# Minibinder design against a Metanogen output domain-containing protein

The target is a Metanogen output domain-containing protein from Coriobacteriaceae.

Target sequence: MAQDQHIDLSFWFEGFMDGVSLLDEPQRNRLFRSCARRCLAQGTMAFYGELFERAHGNIDSFFRLVDEVPGVAARIEQPGGAWKLSFMECTCPLHGCGLVNAPELCECSRQSVTLAMHELWPDERFAVELEGSILAGDDACTLGITRH

Starting binder sequence: GEEEAEEEDRDRRRMLRRARRRLEALGLSEDDVEYLYDGLDASAYFSGDPDRFLRASEKLGESPDVLAIIREAIADWKAAKARR

Predicted complex (target, then binder):
Amino acid sequence: MAQDQHIDLSFWFEGFMDGVSLLDEPQRNRLFRSCARRCLAQGTMAFYGELFERAHGNIDSFFRLVDEVPGVAARIEQPGGAWKLSFMECTCPLHGCGLVNAPELCECSRQSVTLAMHELWPDERFAVELEGSILAGDDACTLGITRH
Amino acid sequence: GEEEAEEEDRDRRRMLRRARRRLEALGLSEDDVEYLYDGLDASAYFSGDPDRFLRASEKLGESPDVLAIIREAIADWKAAKARR
């Protein structure tokens, strides 16, 4: 009775993720970019915007503020040039609800950060790389961010 | 409501697909195409002001051909919005 409103769709998402694994990398990136846009719109983009304003648009200050967020760690690897962003728990609701456990889901996180950086600093060019993933067995979901 | 948001989403996706095809036709690397696509997408989706991305691209010194494609994509998107 407690789960009357919870529909277990894990079987469908297992099939979906099997299909995702058959895509080439550019196709997967485009798929997860669409997902990331919608996820960011659920509050995360606005939250980044608030930190951006508190940082007065300074990237190093922004990541110092991100480091204060519970469950998140951010480090300045090179002032003005490179940063790391680590999520100590997978933040994706699909994983949190038990629907998806496939490591390819981490591409959604990479796309989410990529889009956010573009929105906050549209006159900068960044590369965002997935360096570690809880779903792939690492200690944290870690993204490396570099400015070109 | 929901119907308006769906139409705006369709208009944005149409703009992005057309812009991607034209950028690819210029012979840009896949990385450059993805970079430009992502910037245009983010500016249209979150700020509602894709001219921010055009101005940024001008500041970064993108080629005249790239700037023309971005400008035309934005104009098409604005025209679609005006028809609604």

Every structure and outcome here is a computed prediction, and binding has not been measured.

## Trial 1: Glu30Ser, Ala42Ser, Tyr45Arg

All three edits lie in binder helix 2. Glu30 grazes target Pro26, Ala42 rests against target Glu119, and Tyr45 lies across target Arg37 and Ala41.

The variant underperforms in silico, leaving the starting design as the current lead. It cannot be placed reliably on the target. An arginine at position 45 might repel target Arg37, but the edits cannot be judged separately.

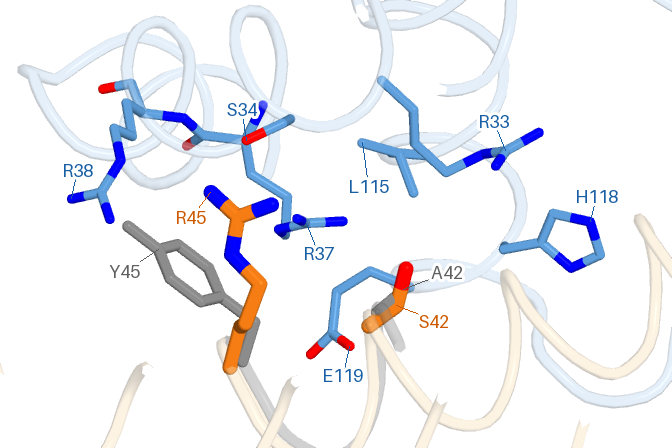
Tyr45Arg and Ala42Ser, overlaid on the earlier pose, with old side chains in gray, new ones in orange and target residues, including Arg37 and Glu119, in blue. Each close-up shows one of several predicted models, with close polar atoms joined by dashes; some don't hold up in repeat predictions, and the text doesn't count them.

## Trial 2: Asp9Glu, Arg13Glu, Asp41Glu

In binder helix 1, Asp9 forms a salt bridge with target Arg38, while Arg13 puts a like charge near that same residue. In helix 2, Asp41 touches and pairs with target Arg37.

Predicted binding is stronger, and the variant becomes the current lead. Glu9 now pairs with target Arg37, which Glu13 brushes. The longer Glu41 bridges target Arg33 and Arg37 and reaches Leu115. Binder Tyr45 gains a hydrogen bond to target Arg37, and binder Arg12 and Arg20 no longer crowd target arginines. Better charge matching probably explains the combined gain.

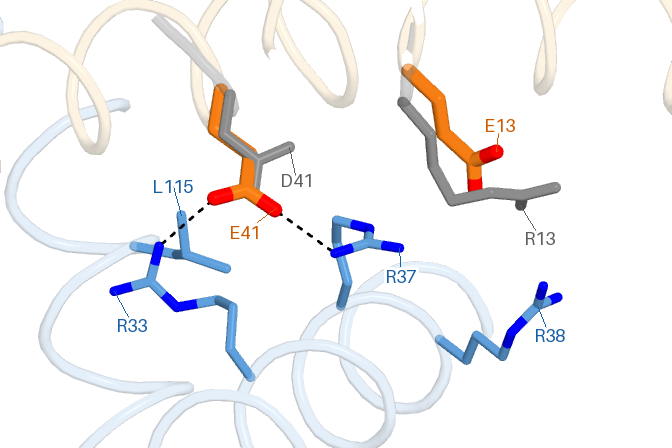
Asp41Glu and Arg13Glu beside target Arg33, Arg37, Arg38 and Leu115.

## Trial 3: Glu9Val

Binder Glu9, the helix 1 salt-bridge partner of target Arg37, becomes a short, nonpolar valine.

The edit is predicted to diminish binding and is dropped. Val9 makes no lasting contact, and the hydrogen bond from binder Tyr45 to target Arg37 also disappears. An acid here seems useful for both attracting and positioning the arginine.

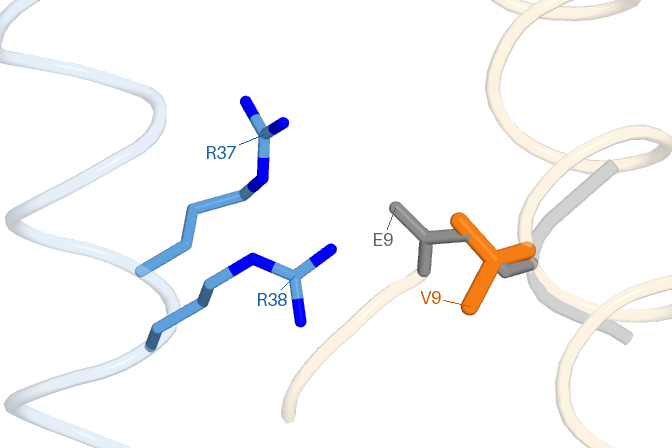
Glu9Val with target Arg37 and Arg38.

## Trial 4: Asp32Gly

Asp32 in binder helix 2 pairs with target Arg125. Glycine removes its side chain entirely.

The calculation strongly disfavors this edit, and the current lead stands. No dependable bound arrangement emerges. The lost salt bridge may matter, but glycine's flexibility could also destabilize helix 2, so charge need not be the explanation.

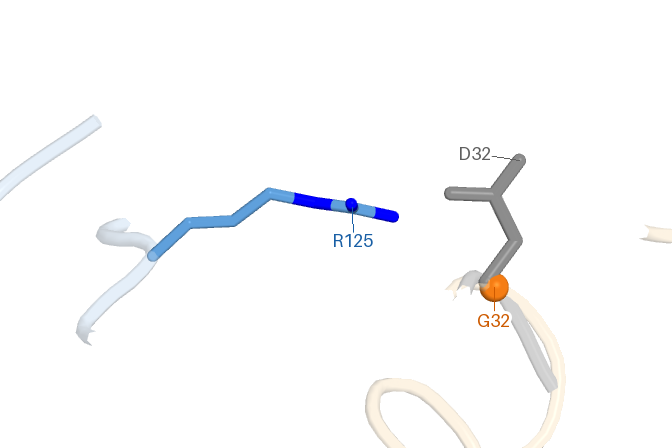
Asp32Gly next to target Arg125.

## Trial 5: Ala42Phe

An aromatic ring replaces the methyl group of Ala42, which sits in binder helix 2 against target Leu115, His118 and Glu119.

Predicted binding is far weaker, so alanine stays. The variant's position on the target is uncertain. Most likely, a space that fits alanine closely cannot take phenylalanine without forcing the helices apart.

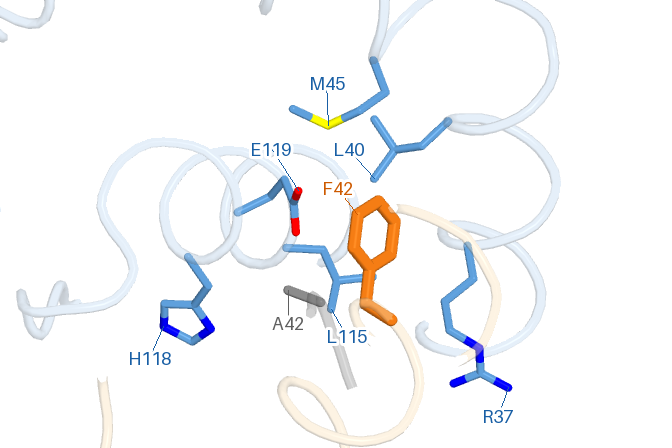
Ala42Phe among target residues including Leu115, His118 and Glu119.

## Trial 6: Tyr45Phe, Ala56Gln, Leu60Phe

Tyr45 in binder helix 2 leans on target Arg37 and hydrogen-bonds to it. In helix 3, Ala56 meets target Pro122 and Asp123, and Leu60 also touches that aspartate.

The set underperforms badly in silico and is discarded. With no trustworthy complex to inspect, the cause stays open. The missing tyrosine hydroxyl may contribute, as may the extra bulk facing the target loop.

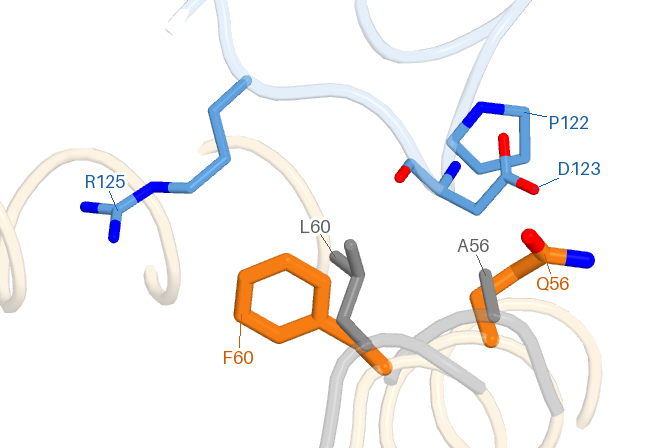
Ala56Gln and Leu60Phe facing target Pro122, Asp123 and Arg125.

## Trial 7: Glu9Asp, Asp31Asn, Arg52His

Binder Glu9 pairs with target Arg37, while Asp31 in helix 2 has no stable partner. Arg52 in helix 3 forms a salt bridge with target Glu119, hydrogen-bonds to the backbone of Glu119 and Leu120, and rests on Pro122.

These edits are disfavored by the calculation, and none is kept. The shorter Asp9 loses its partner, Asn31 skims target Arg125, and His52 retains only the contact with target Pro122. Lost polar interactions at either position 9 or 52 could account for the decline.

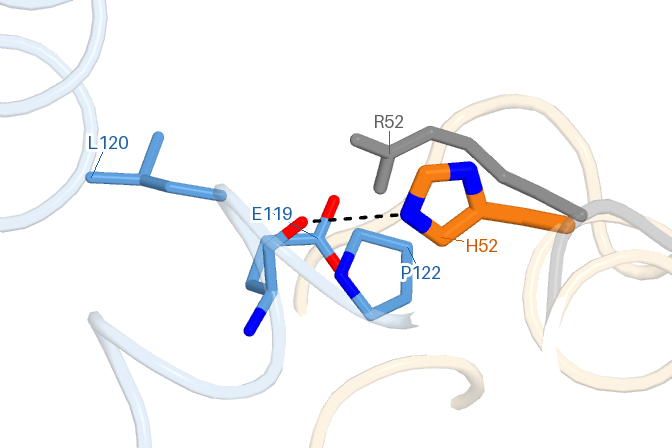
Arg52His near target Glu119, Leu120 and Pro122.

## Trial 8: Ala56Gly

This edit removes the methyl group that binder helix 3 presses against target Pro122 and Asp123.

It is predicted to boost binding greatly and joins the current lead. Gly56 touches both loop residues only lightly. Binder Leu60 gains contact with target Glu124, while binder Ala42 loses contact with target Glu119. These modest shifts hardly explain so large a gain, though the extra room may let the loop settle against the helix.

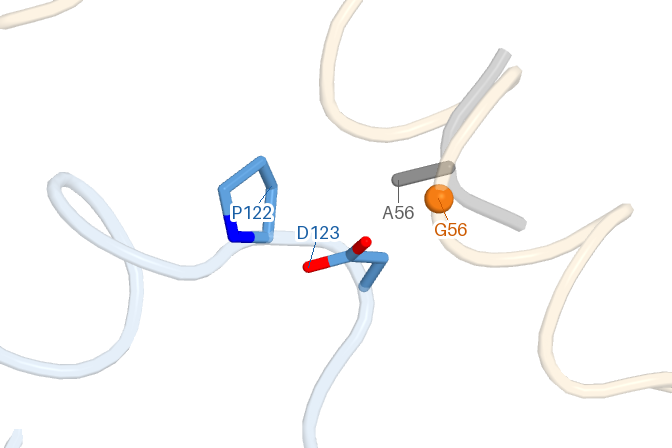
Ala56Gly opposite target Pro122 and Asp123.

## Trial 9: Arg12Leu, Tyr35Phe, Tyr37Glu

Binder Arg12 in helix 1 and Tyr37 in helix 2 have no persistent target contacts. Tyr35, also in helix 2, lies against target His118 and Arg125 and hydrogen-bonds to the backbone of Glu124.

The variant outperforms the current lead in silico and replaces it. Leu12 rests on target Arg37, and Glu37 pairs with target Arg33. Phe35 keeps the ring contacts without the hydrogen bond. Binder Glu9 and Glu13 gain salt bridges to target Arg38 and Arg37, respectively. Together, the edits make the binder more negative, which plausibly suits this arginine-rich helix.

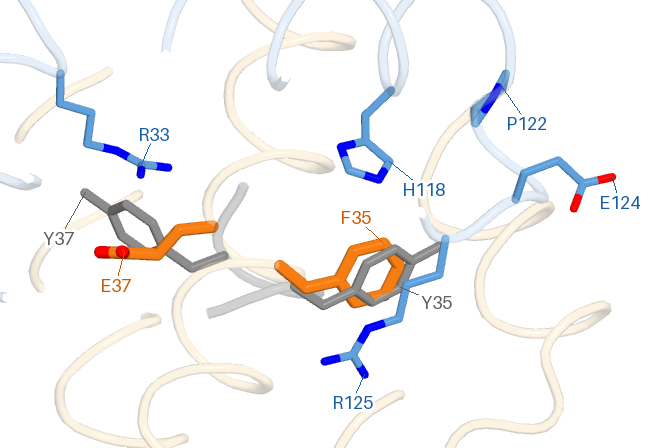
Tyr35Phe and Tyr37Glu with target Arg33, His118, Glu124 and Arg125.

## Trial 10: Glu13Asp, Glu30Gly, Phe53Leu

Each binder helix receives an edit. Glu13 pairs with target Arg37, Glu30 brushes target Pro26, and Phe53 just reaches target Pro122.

Predicted binding is much weaker, and the current lead is retained. Asp13 preserves the salt bridge, but Gly30 and Leu53 make no steady contact. Binder Glu34 trades target Asn29 for Arg110 and Gln111, and binder Ser47 loses its hydrogen bond to target Glu119. The contacts do not clearly explain the size of the drop; a helical glycine or the smaller residue at 53 might weaken the binder's fold.

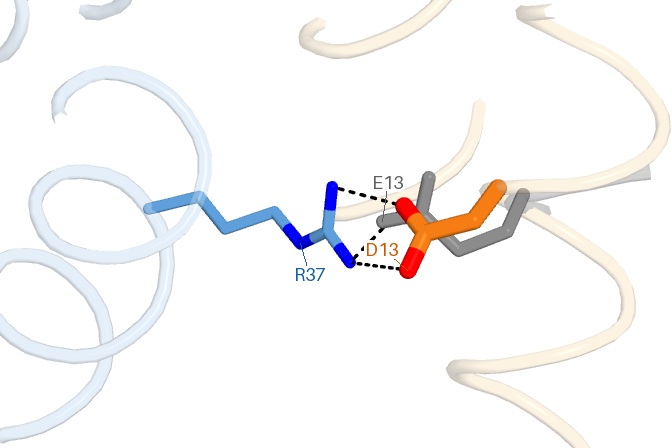
Glu13Asp beside target Arg37.

## Trial 11: Asp38Ser

Asp38, midway along binder helix 2, forms a salt bridge with target Arg33. Serine is smaller and uncharged.

The calculation favors the edit, which is carried forward. Ser38 sits lightly against target Arg33, Thr114, Leu115 and His118, and binder Glu34 gains a salt bridge to target Arg110. Since binder Glu37 and Glu41 already pair with target Arg33, another acid here may cost more in crowding and lost hydration than it returns.

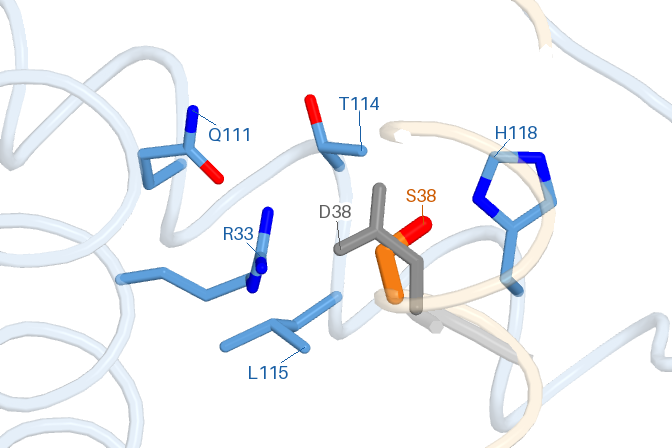
Asp38Ser amid target Arg33, Thr114, Leu115 and His118.

## Trial 12: Arg52Gly

Glycine replaces Arg52 in binder helix 3, which engages both the side chain and backbone of target Glu119 and lies on Pro122.

Predicted binding is essentially unchanged, so the current lead keeps arginine. Gly52 only grazes target Pro122. Elsewhere, binder Glu34 pairs with target Arg33, and the backbone of binder Phe35 hydrogen-bonds to target His118. Either these gains compensate, or the arginine contributes less than its contacts suggest.

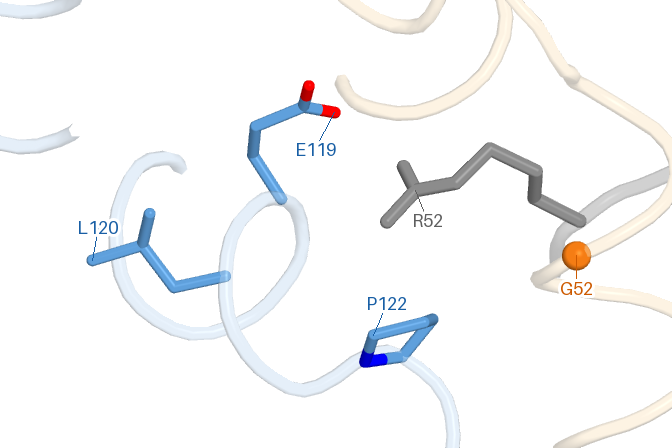
Arg52Gly with target Glu119, Leu120 and Pro122.

## Trial 13: Glu34Leu

Glu34 in binder helix 2 hydrogen-bonds to target Asn29 and Gln111 and pairs with Arg110, but also lies near the like-charged target Glu107.

The leucine variant performs comparably in silico and is not adopted. Leu34 settles against target Pro26, Asn29 and Arg30, while binder Glu37 gains a salt bridge to that arginine. New packing and relief from repulsion appear to offset the lost polar bonds.

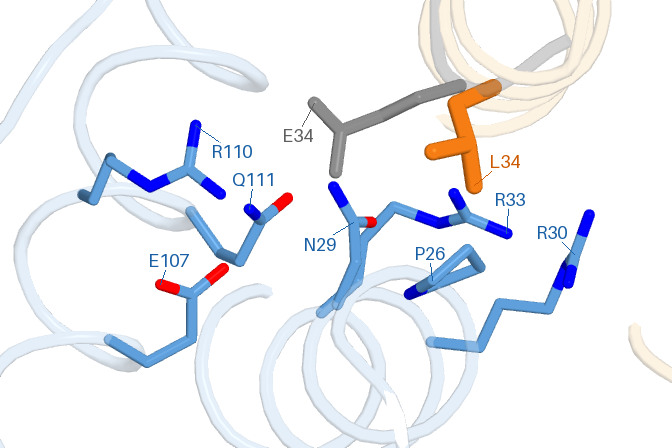
Glu34Leu among target residues including Pro26, Asn29, Arg30, Glu107 and Arg110.

## Trial 14: Glu9Asp, Ser38Asp, Gly56Ala

Three binder positions return to their starting residues. Glu9 bridges target Arg37 and Arg38, Ser38 lightly meets target Arg33, Thr114, Leu115 and His118, and Gly56 skims target Pro122 and Asp123.

The combination is predicted to diminish binding sharply and is rejected. Asp9 keeps its salt bridges, Asp38 regains one with target Arg33, and both Asp38 and Ala56 press more closely on the target. Closer contact evidently need not help. Trials 8 and 11 point to positions 56 and 38 as the likely causes.

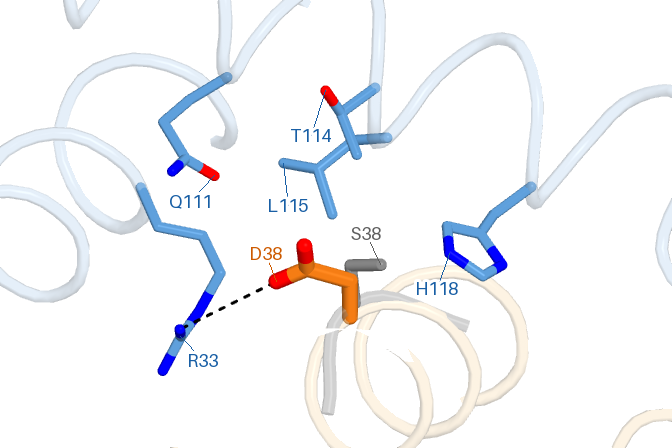
Ser38Asp against target Arg33, Thr114, Leu115 and His118.

## Trial 15: Leu60Arg

Leu60 in binder helix 3 rests against target Asp123 and Glu124. Arginine brings a positive charge to these acidic residues.

The calculation shows no clear preference, and leucine remains. Arg60 touches target Asp123 and hydrogen-bonds to the backbone of Pro122, but forms no salt bridge. It seems to exchange one modest interaction for another.

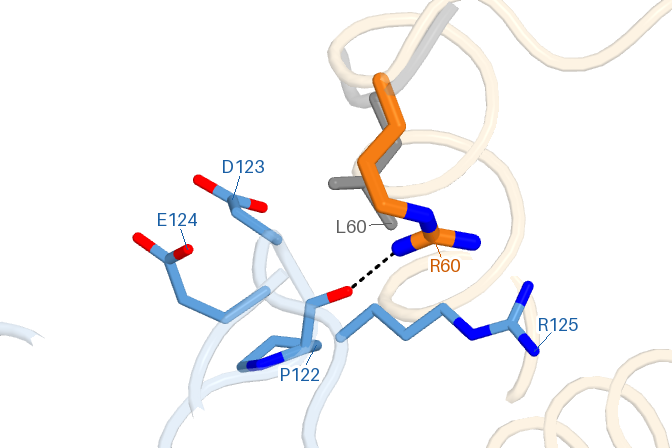
Leu60Arg alongside target Pro122, Asp123, Glu124 and Arg125.

## Trial 16: Glu41Gln

Glu41 in binder helix 2 pairs with target Arg33 and Arg37 and touches Leu115. Glutamine has the same reach without the charge.

Predicted binding holds level, leaving the current lead in place. Gln41 still lies against target Arg33 and Leu115 and now hydrogen-bonds to Arg37. Length and polarity may matter more than charge here, at least with other binder acids nearby.

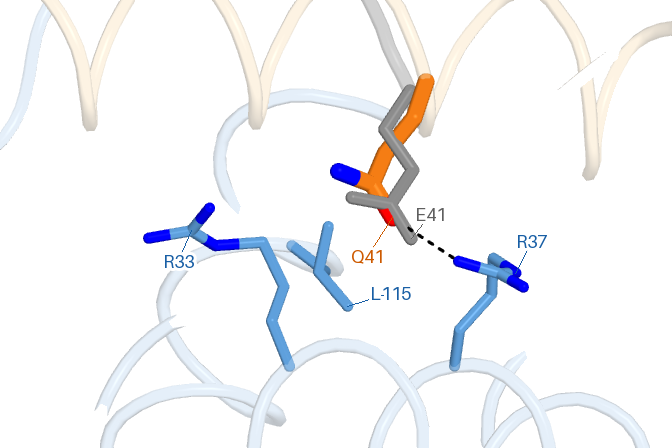
Glu41Gln with target Arg33, Arg37 and Leu115.

## Trial 17: Asp32Glu, Phe35Lys, Phe46Leu

In binder helix 2, Asp32 pairs with target Arg125, and Phe35 lies on target His118 and Arg125. Binder Phe46 nestles among target Arg37, Leu40, Ala41, Met45 and Glu119.

The variant roughly matches the current lead in silico and is not carried forward. Glu32 loses the salt bridge, Lys35 keeps the ring's partners and extends to target Phe126 and Ala127, and Leu46 retains target Leu40, Ala41 and Met45. Gains and losses may cancel. The result also suggests that the missing salt bridge alone does not explain trial 4.

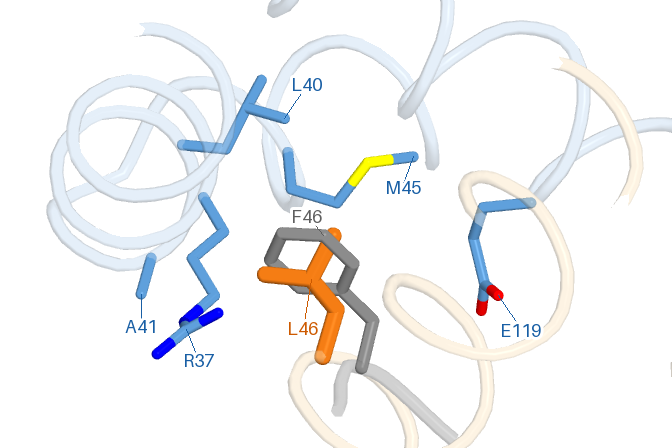
Phe46Leu among target Arg37, Leu40, Ala41, Met45 and Glu119.

## Final design

The best design overall comes from trial 11. It carries Asp9Glu, Arg12Leu, Arg13Glu, Tyr35Phe, Tyr37Glu, Asp38Ser, Asp41Glu and Ala56Gly. Its interface is modelled with confidence, and its predicted binding is far stronger than that of the starting design.

Final binder sequence: GEEEAEEEERDLERMLRRARRRLEALGLSEDDVEFLESGLEASAYFSGDPDRFLRGSEKLGESPDVLAIIREAIADWKAAKARR

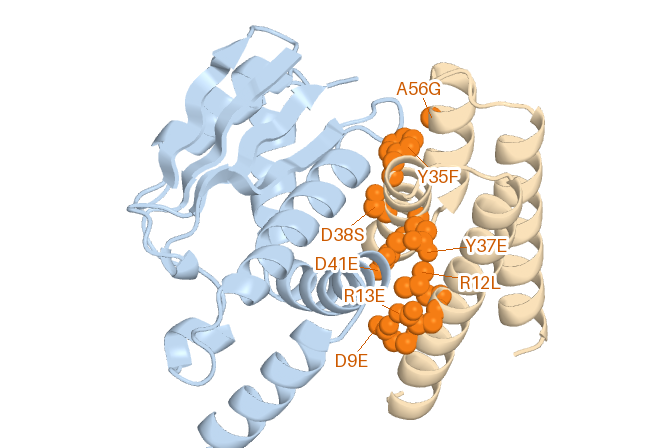
The final complex, with the target in pale blue, the binder in pale orange and side chains that differ from the start as orange spheres.

## What this target wants from a binder

The predictions favor an acidic face opposite target Arg33, Arg37 and Arg38, supplied by binder glutamates at 9, 13, 37 and 41. Valine at 9 is disfavored, whereas glutamine serves about as well at 41. Arginines at 12, 13 and 45 look best avoided, although that evidence comes from combined edits.

Binder helix 2 carries most of the modelled packing. Phe35 lies on target His118 and Arg125, Tyr45 on target Arg37 and Ala41, and Phe46 on the nonpolar patch around target Leu40 and Met45. Lysine at 35 and leucine at 46 are tolerated in the combination tried. Binder positions 34, 52 and 60 each accept a very different side chain.

Where the surfaces come close, the predictions favor small binder residues: serine at 38, alanine at 42 and especially glycine at 56, facing the target loop at Pro122 and Asp123. Glycine does not suit every site, as it is strongly disfavored in place of Asp32. The calculations favor keeping that aspartate and avoiding added bulk at 38, 42 and 56, even when a larger side chain offers more contacts.